Scientist: The target is Copia protein from the ant Ooceraea biroi, or possibly one domain of it: MEVRNNMIQGNEAVQHRRNKPKLPEIKLPSFNGEYTKWLFFKNSFETTIHQDNDLSVMQKHQYLVGVLEGEARKGVEGFTISNENYENAWQLLKDTYDNQTMIIGTHLNELLDVPVISKDNKADSLRQMIWHIKTHIASLKALSQPVEYWDTIVIHVAKKKLDFIEQRD

The starting design is a nanobody: EVQLVESGGGLVQPGGSLRLSCAASDYTLSNFGVGWYRQAPGKGREFVAAIIPGGYTDYADSVKGRFTISRDNSKNTVYLQMNSLRAEDTAVYYCAAHDIYSSGKVYWGQGTQVTVSS

Structure prediction before any mutation:
Amino acid sequence: MEVRNNMIQGNEAVQHRRNKPKLPEIKLPSFNGEYTKWLFFKNSFETTIHQDNDLSVMQKHQYLVGVLEGEARKGVEGFTISNENYENAWQLLKDTYDNQTMIIGTHLNELLDVPVISKDNKADSLRQMIWHIKTHIASLKALSQPVEYWDTIVIHVAKKKLDFIEQRD
Amino acid sequence: EVQLVESGGGLVQPGGSLRLSCAASDYTLSNFGVGWYRQAPGKGREFVAAIIPGGYTDYADSVKGRFTISRDNSKNTVYLQMNSLRAEDTAVYYCAAHDIYSSGKVYWGQGTQVTVSS
């Protein structure tokens, strides 16, 4: 879910009524609780919304609720939009998802268990497998993992997936 | 709900250049693998180029050295710079966003016509 051009930055300190100025449209990623997407979401939301001193806390809460989906939405849906509840909701998300061990583990699981891709075009399936691997390797490198030593096992896992696809389908 | 809009197509002479743009209005593209595909009349859709999260780029052999894919996250836009265009590059060019983290879901644009003729 994305926030649209009906939002306008405000610094009206004493008023929490519905937004007389419309909030500006801001391009934000949604977040549904996937650990592999947490750091991207956190960094985008922090720099764009959370750290913006021209937005009221109420506006920040509205943006936050607007971009959460799935399990992440369920975790905060009990909070009424308010100044006090925004900080609690944001802190709950960080306590839940800002977990380096879980983020690293999730990327590792994706490398070891490459998802099955449609077999309509074998070249497309191979391309998407390579993109999958390279994306997770780049994320793990950004998390300071020593990915430069992993080529042999990553190639072995990829080869086994290709052999399985050729034999079974 | 994901809308991709291609632009920048047109008529160009052989040896000329065009820059195609792919923008999304409702989604942040930086977490997607974004690819360009093309389809000439009577032919199947073929891969042209892609850029994925982390900066890896991939090109079809037929366009290597002539086409360059790039991404500007501040504008939520992916570009395909096409140089040294040839008649065989004539096609409708489609932008595709691949949600790598959601097991290959792909969102397609409407396409933009590129015609290379003298």

Numbering sequentially along each chain, how does it sit?

Colleague: All structures and binding effects here are computed, not measured, and may be mistaken. The nanobody's F47, A50, I52, Y56 and H98 gather around W131 on a target helix, and its P53 and I100 rest on nearby T135. In CDR3, D99 forms a salt bridge with the target's K37, while Y101 lies against T36, K37, T135 and H136. CDR1 covers the target's F40, and the backbone of framework S25 hydrogen-bonds to its K27.

Scientist: We compare each candidate with the parent, the best design so far. True or false: I100M would outperform the parent in binding.

Colleague: False, the two are predicted to tie. Isoleucine in this CDR3 position touches the target's H132 and T135. Methionine keeps T135 and trades H132 for W131, so one sizeable hydrophobic side chain seems able to replace another. The parent stays.

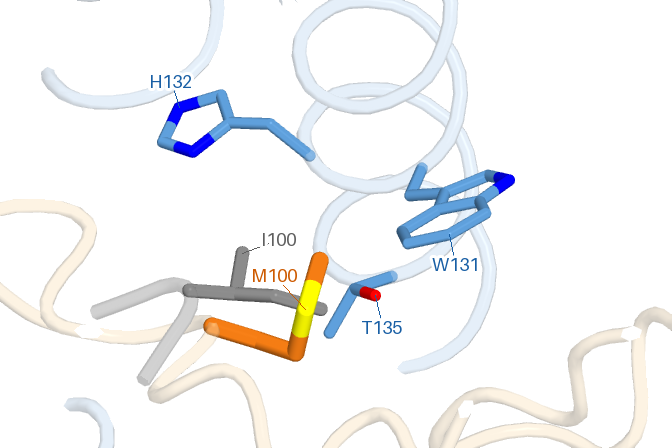
I100M beside the target's W131, H132 and T135, with the old side chain gray, the new one orange and target residues blue. Dashes in these pictures mark polar contacts in a single prediction; the discussion ignores those that don't recur across predictions.

Scientist: Gain, loss or no change from S102G?

Colleague: No predicted change. This CDR3 serine only grazes the target's E34 and K37, and glycine just brushes K37. Elsewhere, the binder's Y101 gains a hydrogen bond to S139 but leaves T36, and its S25 loses the bond to K27. These shifts may cancel out, and we keep the parent.

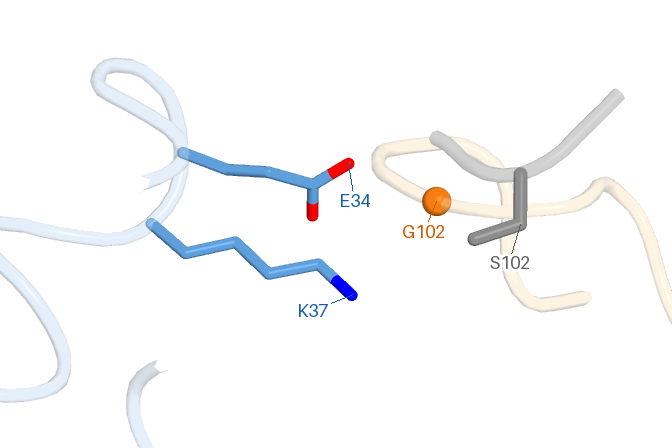
S102G with the target's E34 and K37.

Scientist: If D99Y were adopted, would it be worth keeping for binding?

Colleague: No, predicted binding declines steeply. Aspartate pairs its negative charge with the target's K37, which bulky, neutral tyrosine cannot do. The candidate has no reliable pose, so blaming the missing salt bridge is an inference.

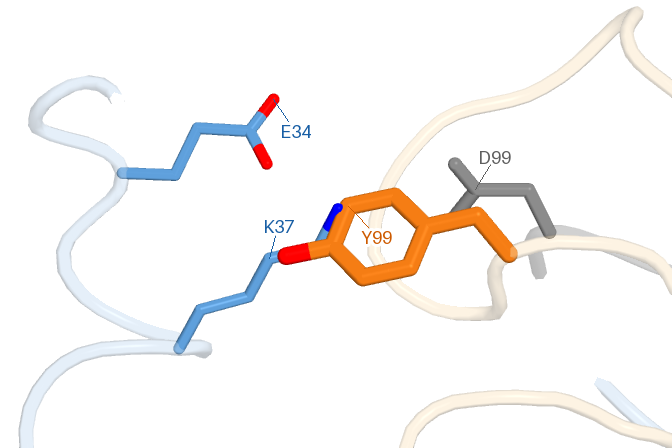
D99Y laid onto the parent's pose, near the target's E34 and K37.

Scientist: Tell me what Y101N does to affinity.

Colleague: It lowers predicted affinity sharply. The tyrosine bridges two stretches of the target, T36 and K37 on one hand, T135 and H136 on the other. Asparagine is probably too small to span them, though its placement is uncertain.

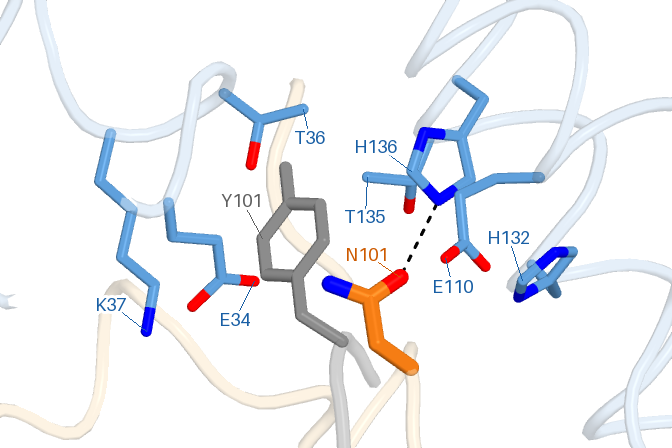
Y101N among target residues including T36, K37, T135 and H136.

Scientist: True or false: P53E would bind better than the parent.

Colleague: False, it is predicted to do far worse, with no dependable binding position. This CDR2 proline lies against the target's T135. Glutamate replaces a compact ring that restrains the backbone with a flexible, charged chain, which may disturb both loop and contact.

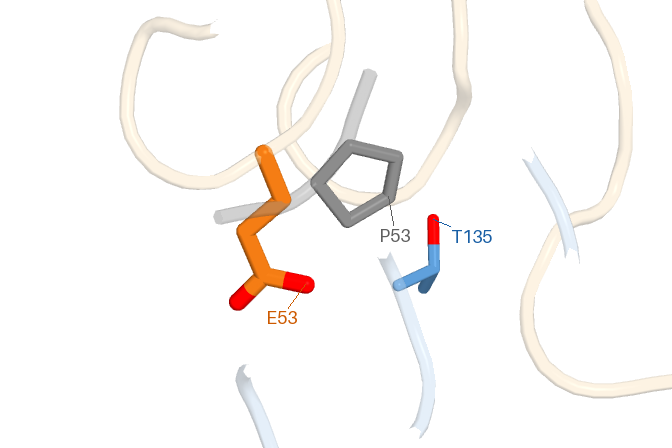
P53E next to the target's T135.

Scientist: Gain, loss or no change from I100P?

Colleague: A large predicted loss. Isoleucine meets the target's H132 and T135, while the proline candidate cannot be placed with confidence. Since methionine is tolerated, I suspect proline's shorter reach or constrained backbone, especially between the contact residues D99 and Y101 of CDR3.

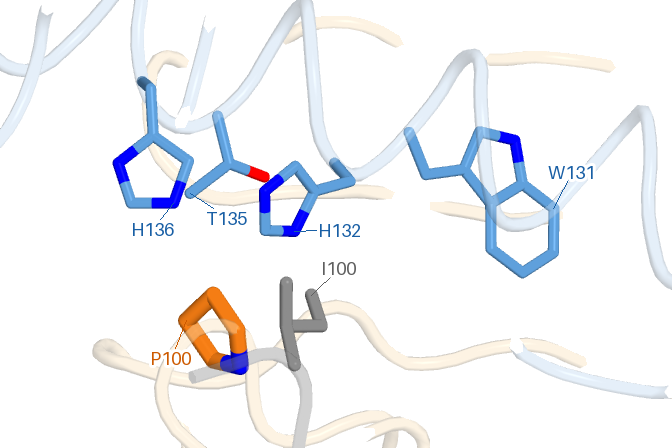
I100P with the target's W131, H132, T135 and H136.

Scientist: Would D58K be worth adopting?

Colleague: No, computed binding falls a long way, and no trustworthy pose emerges. This CDR2 aspartate makes only glancing contact with the target's R127 and W131. Charge acts at a distance, though, and lysine could be repelled by R127 and nearby K134.

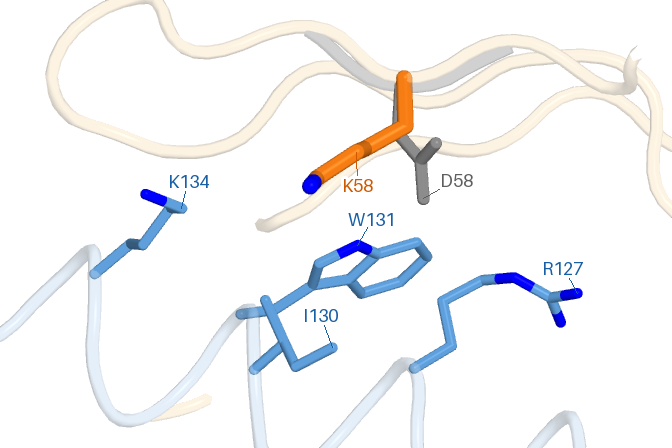
D58K laid onto the parent's pose, near the target's R127, I130, W131 and K134.

Scientist: What does P53L do to affinity?

Colleague: It greatly lowers the predicted affinity. Leucine is hydrophobic, yet like glutamate it leaves the pose unresolved. That suggests proline offers more than a nonpolar surface against the target's T135, perhaps its small size or its hold on the loop.

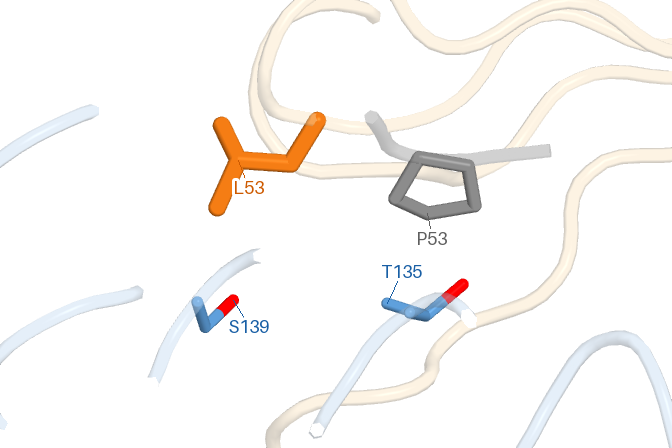
P53L beside the target's T135 and S139.

Scientist: True or false: N31I would outperform the parent.

Colleague: True, it is predicted to bind better, and it becomes the parent. Asparagine in this CDR1 position touches the target's F40, whereas isoleucine reaches both F40 and K37. A hydrophobic side chain plausibly suits the aromatic ring and the lysine's hydrocarbon stem.

Changes elsewhere may contribute. The binder's Y101 adds contact with H107 and a hydrogen bond to S139, and its S102 bonds to E34, although its S25 lets go of K27.

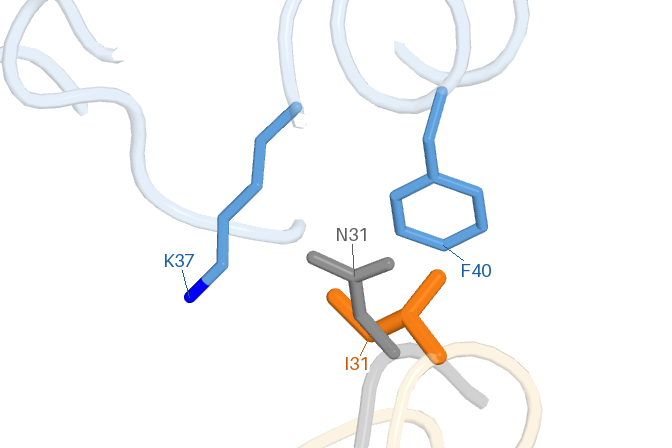
N31I with the target's K37 and F40.

Scientist: On this parent, gain, loss or no change from P53E?

Colleague: Again a heavy predicted loss, without a credible pose. Having isoleucine in CDR1 apparently cannot make up for replacing the proline that rests on the target's T135.

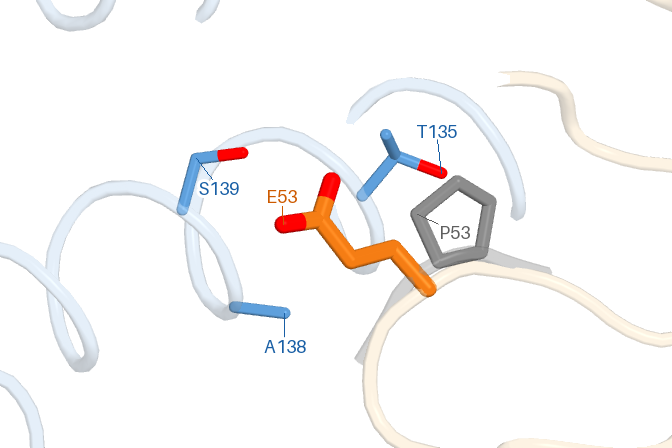
P53E near the target's T135, A138 and S139.

Scientist: If S102G were adopted now, would it be worth keeping?

Colleague: Yes, predicted binding improves, making N31I+S102G the parent. The serine here hydrogen-bonds to the target's E34 and K37, and glycine hardly reaches either, so the contacts don't explain the gain. Glycine's backbone freedom might help CDR3 settle once I31 is present. The same substitution ties on the starting design, so its value seems to depend on context.

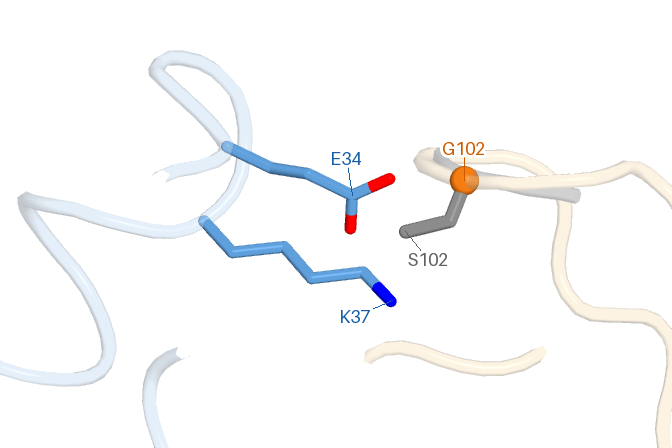
S102G alongside the target's E34 and K37.

Scientist: Tell me what Y56W does to affinity.

Colleague: It leaves predicted affinity about the same. This CDR2 tyrosine lies against the target's W131 and K134, while tryptophan retains only K134. The parent's hydrogen bond from D58 to the target's W131 also disappears. The larger ring seems tolerated but brings no advantage, so tyrosine stays.

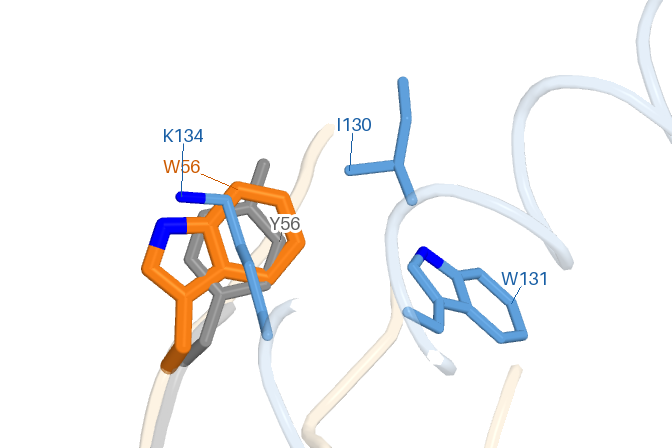
Y56W with the target's I130, W131 and K134.

Scientist: True or false: H98Y would beat the parent at binding.

Colleague: False, it is expected to underperform. This CDR3 histidine contacts the target's Q128 and W131, and tyrosine keeps both while adding I117. The contacts don't account for the loss, though the bigger ring might fit with some strain.

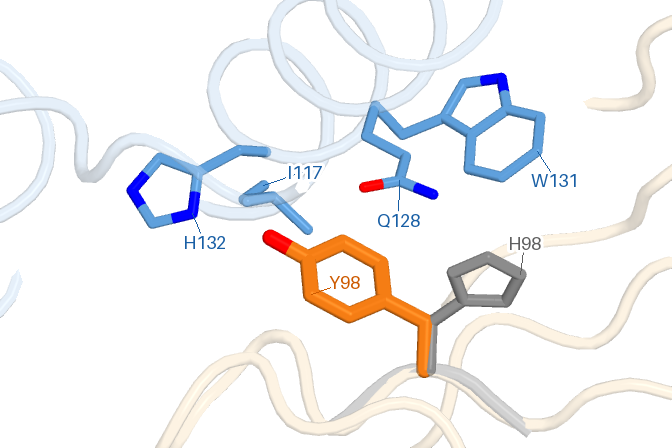
H98Y among the target's I117, Q128, W131 and H132.

Scientist: Gain, loss or no change from I52L?

Colleague: Essentially no change in the prediction. Both isomers press on the target's W131 from CDR2, although with leucine the binder's Y56 slips off that ring. Either hydrophobic shape appears to serve, and the parent stands.

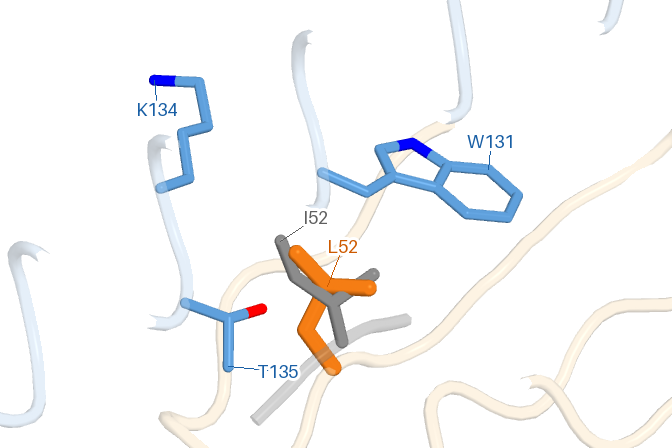
I52L near the target's W131, K134 and T135.

Scientist: Would I31R be worth keeping for binding?

Colleague: No, predicted binding declines. Isoleucine nestles against the target's K37 and F40, but with arginine the nanobody takes a different pose and residue 31 merely skims T135. A long, positive side chain probably suits neither the hydrophobic patch nor the neighboring lysine.

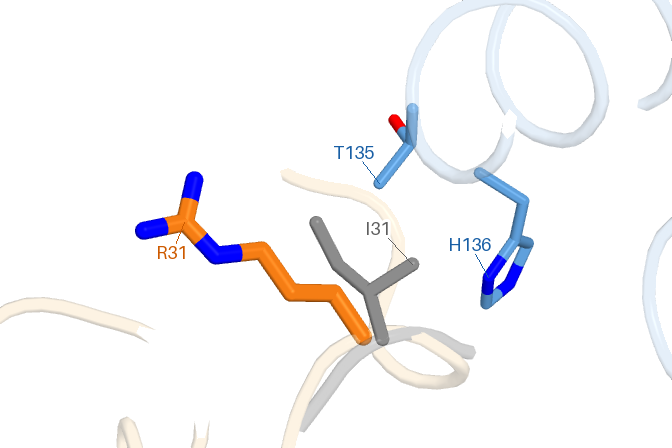
I31R with the target's T135 and H136, the parent laid onto the new pose.

Scientist: What does I100V do to affinity?

Colleague: It lowers it, by prediction. Valine keeps isoleucine's contact with the target's T135 and even adds a backbone hydrogen bond to H136, so no lost partner explains this. With methionine tying and proline far behind on the starting design, my inference is that this position prefers a longer hydrophobic side chain.

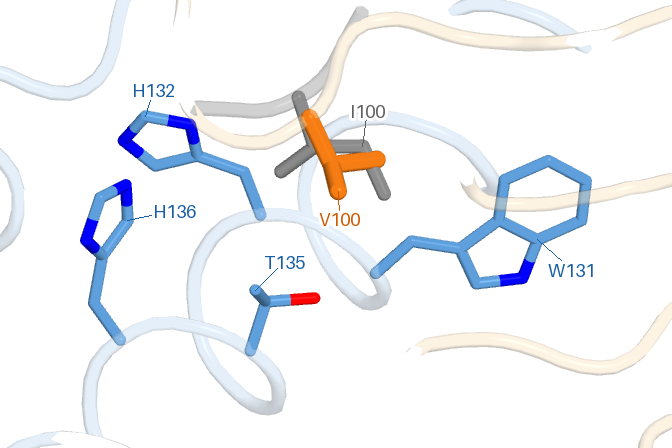
I100V beside the target's W131, H132, T135 and H136.

Scientist: True or false: P53L would outperform the current parent.

Colleague: False, it is predicted to fall far short. This time there is a pose, in which leucine keeps proline's contact with the target's T135 and also reaches F40. The added contact doesn't rescue it, again hinting that proline's shape or backbone restraint is what matters.

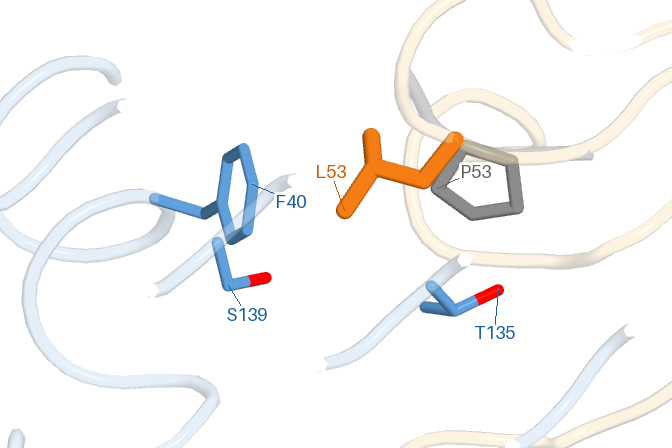
P53L with the target's F40, T135 and S139.

Scientist: Gain, loss or no change from S30I?

Colleague: No appreciable change is predicted. This CDR1 serine sits at the fringe of the target's F40. Isoleucine makes fuller contact, and the binder's T28 picks up the target's P29. With I31 already on F40, more hydrophobic surface may add little, so serine stays.

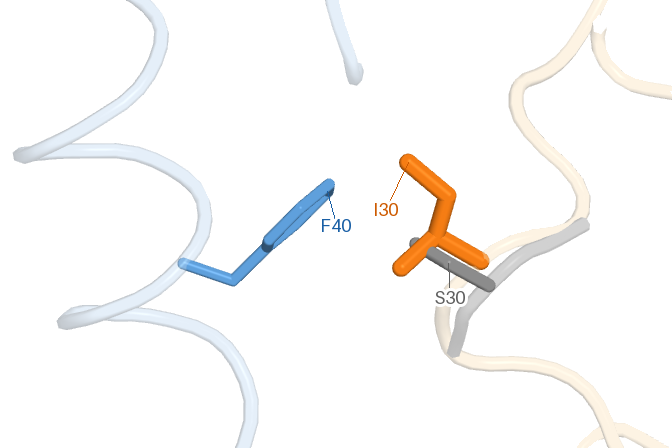
S30I next to the target's F40.

Scientist: Which design comes out best overall?

Colleague: N31I+S102G, which has a confidently modelled interface and is predicted to bind far better than the starting design. Its sequence is: EVQLVESGGGLVQPGGSLRLSCAASDYTLSIFGVGWYRQAPGKGREFVAAIIPGGYTDYADSVKGRFTISRDNSKNTVYLQMNSLRAEDTAVYYCAAHDIYGSGKVYWGQGTQVTVSS

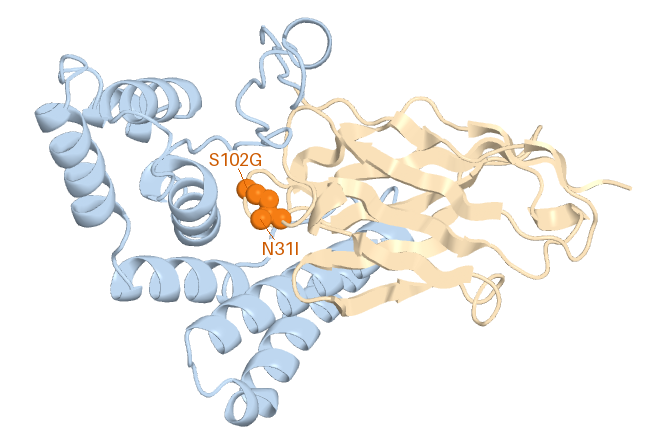
The final complex, with the target pale blue, the binder pale orange and the side chains that differ from the start as orange spheres.

Scientist: So what does this target want from a binder?

Colleague: The predictions favor a largely hydrophobic and aromatic cradle for the target's W131, built from the binder's F47, A50, I52, Y56 and H98. Leucine at 52 or tryptophan at 56 is tolerated, while histidine does better than tyrosine at 98. Acidic D58 hydrogen-bonds to that same W131, near the target's basic R127 and K134.

Against the target's T135, they favor proline at binder position 53 and a hydrophobic residue such as isoleucine or methionine at 100. Around the target's K37 and F40, they favor hydrophobic I31, the negative charge of D99, and the large ring of Y101, which also reaches H107, H136 and S139. Glycine at 102 helps when paired with I31.

The predictions argue against positive charge at binder positions 31 and 58, glutamate or leucine at 53, valine or proline at 100, tyrosine at 99 and asparagine at 101. They also give little reason to pursue extra contacts for their own sake, since candidates that add them can still tie or lose.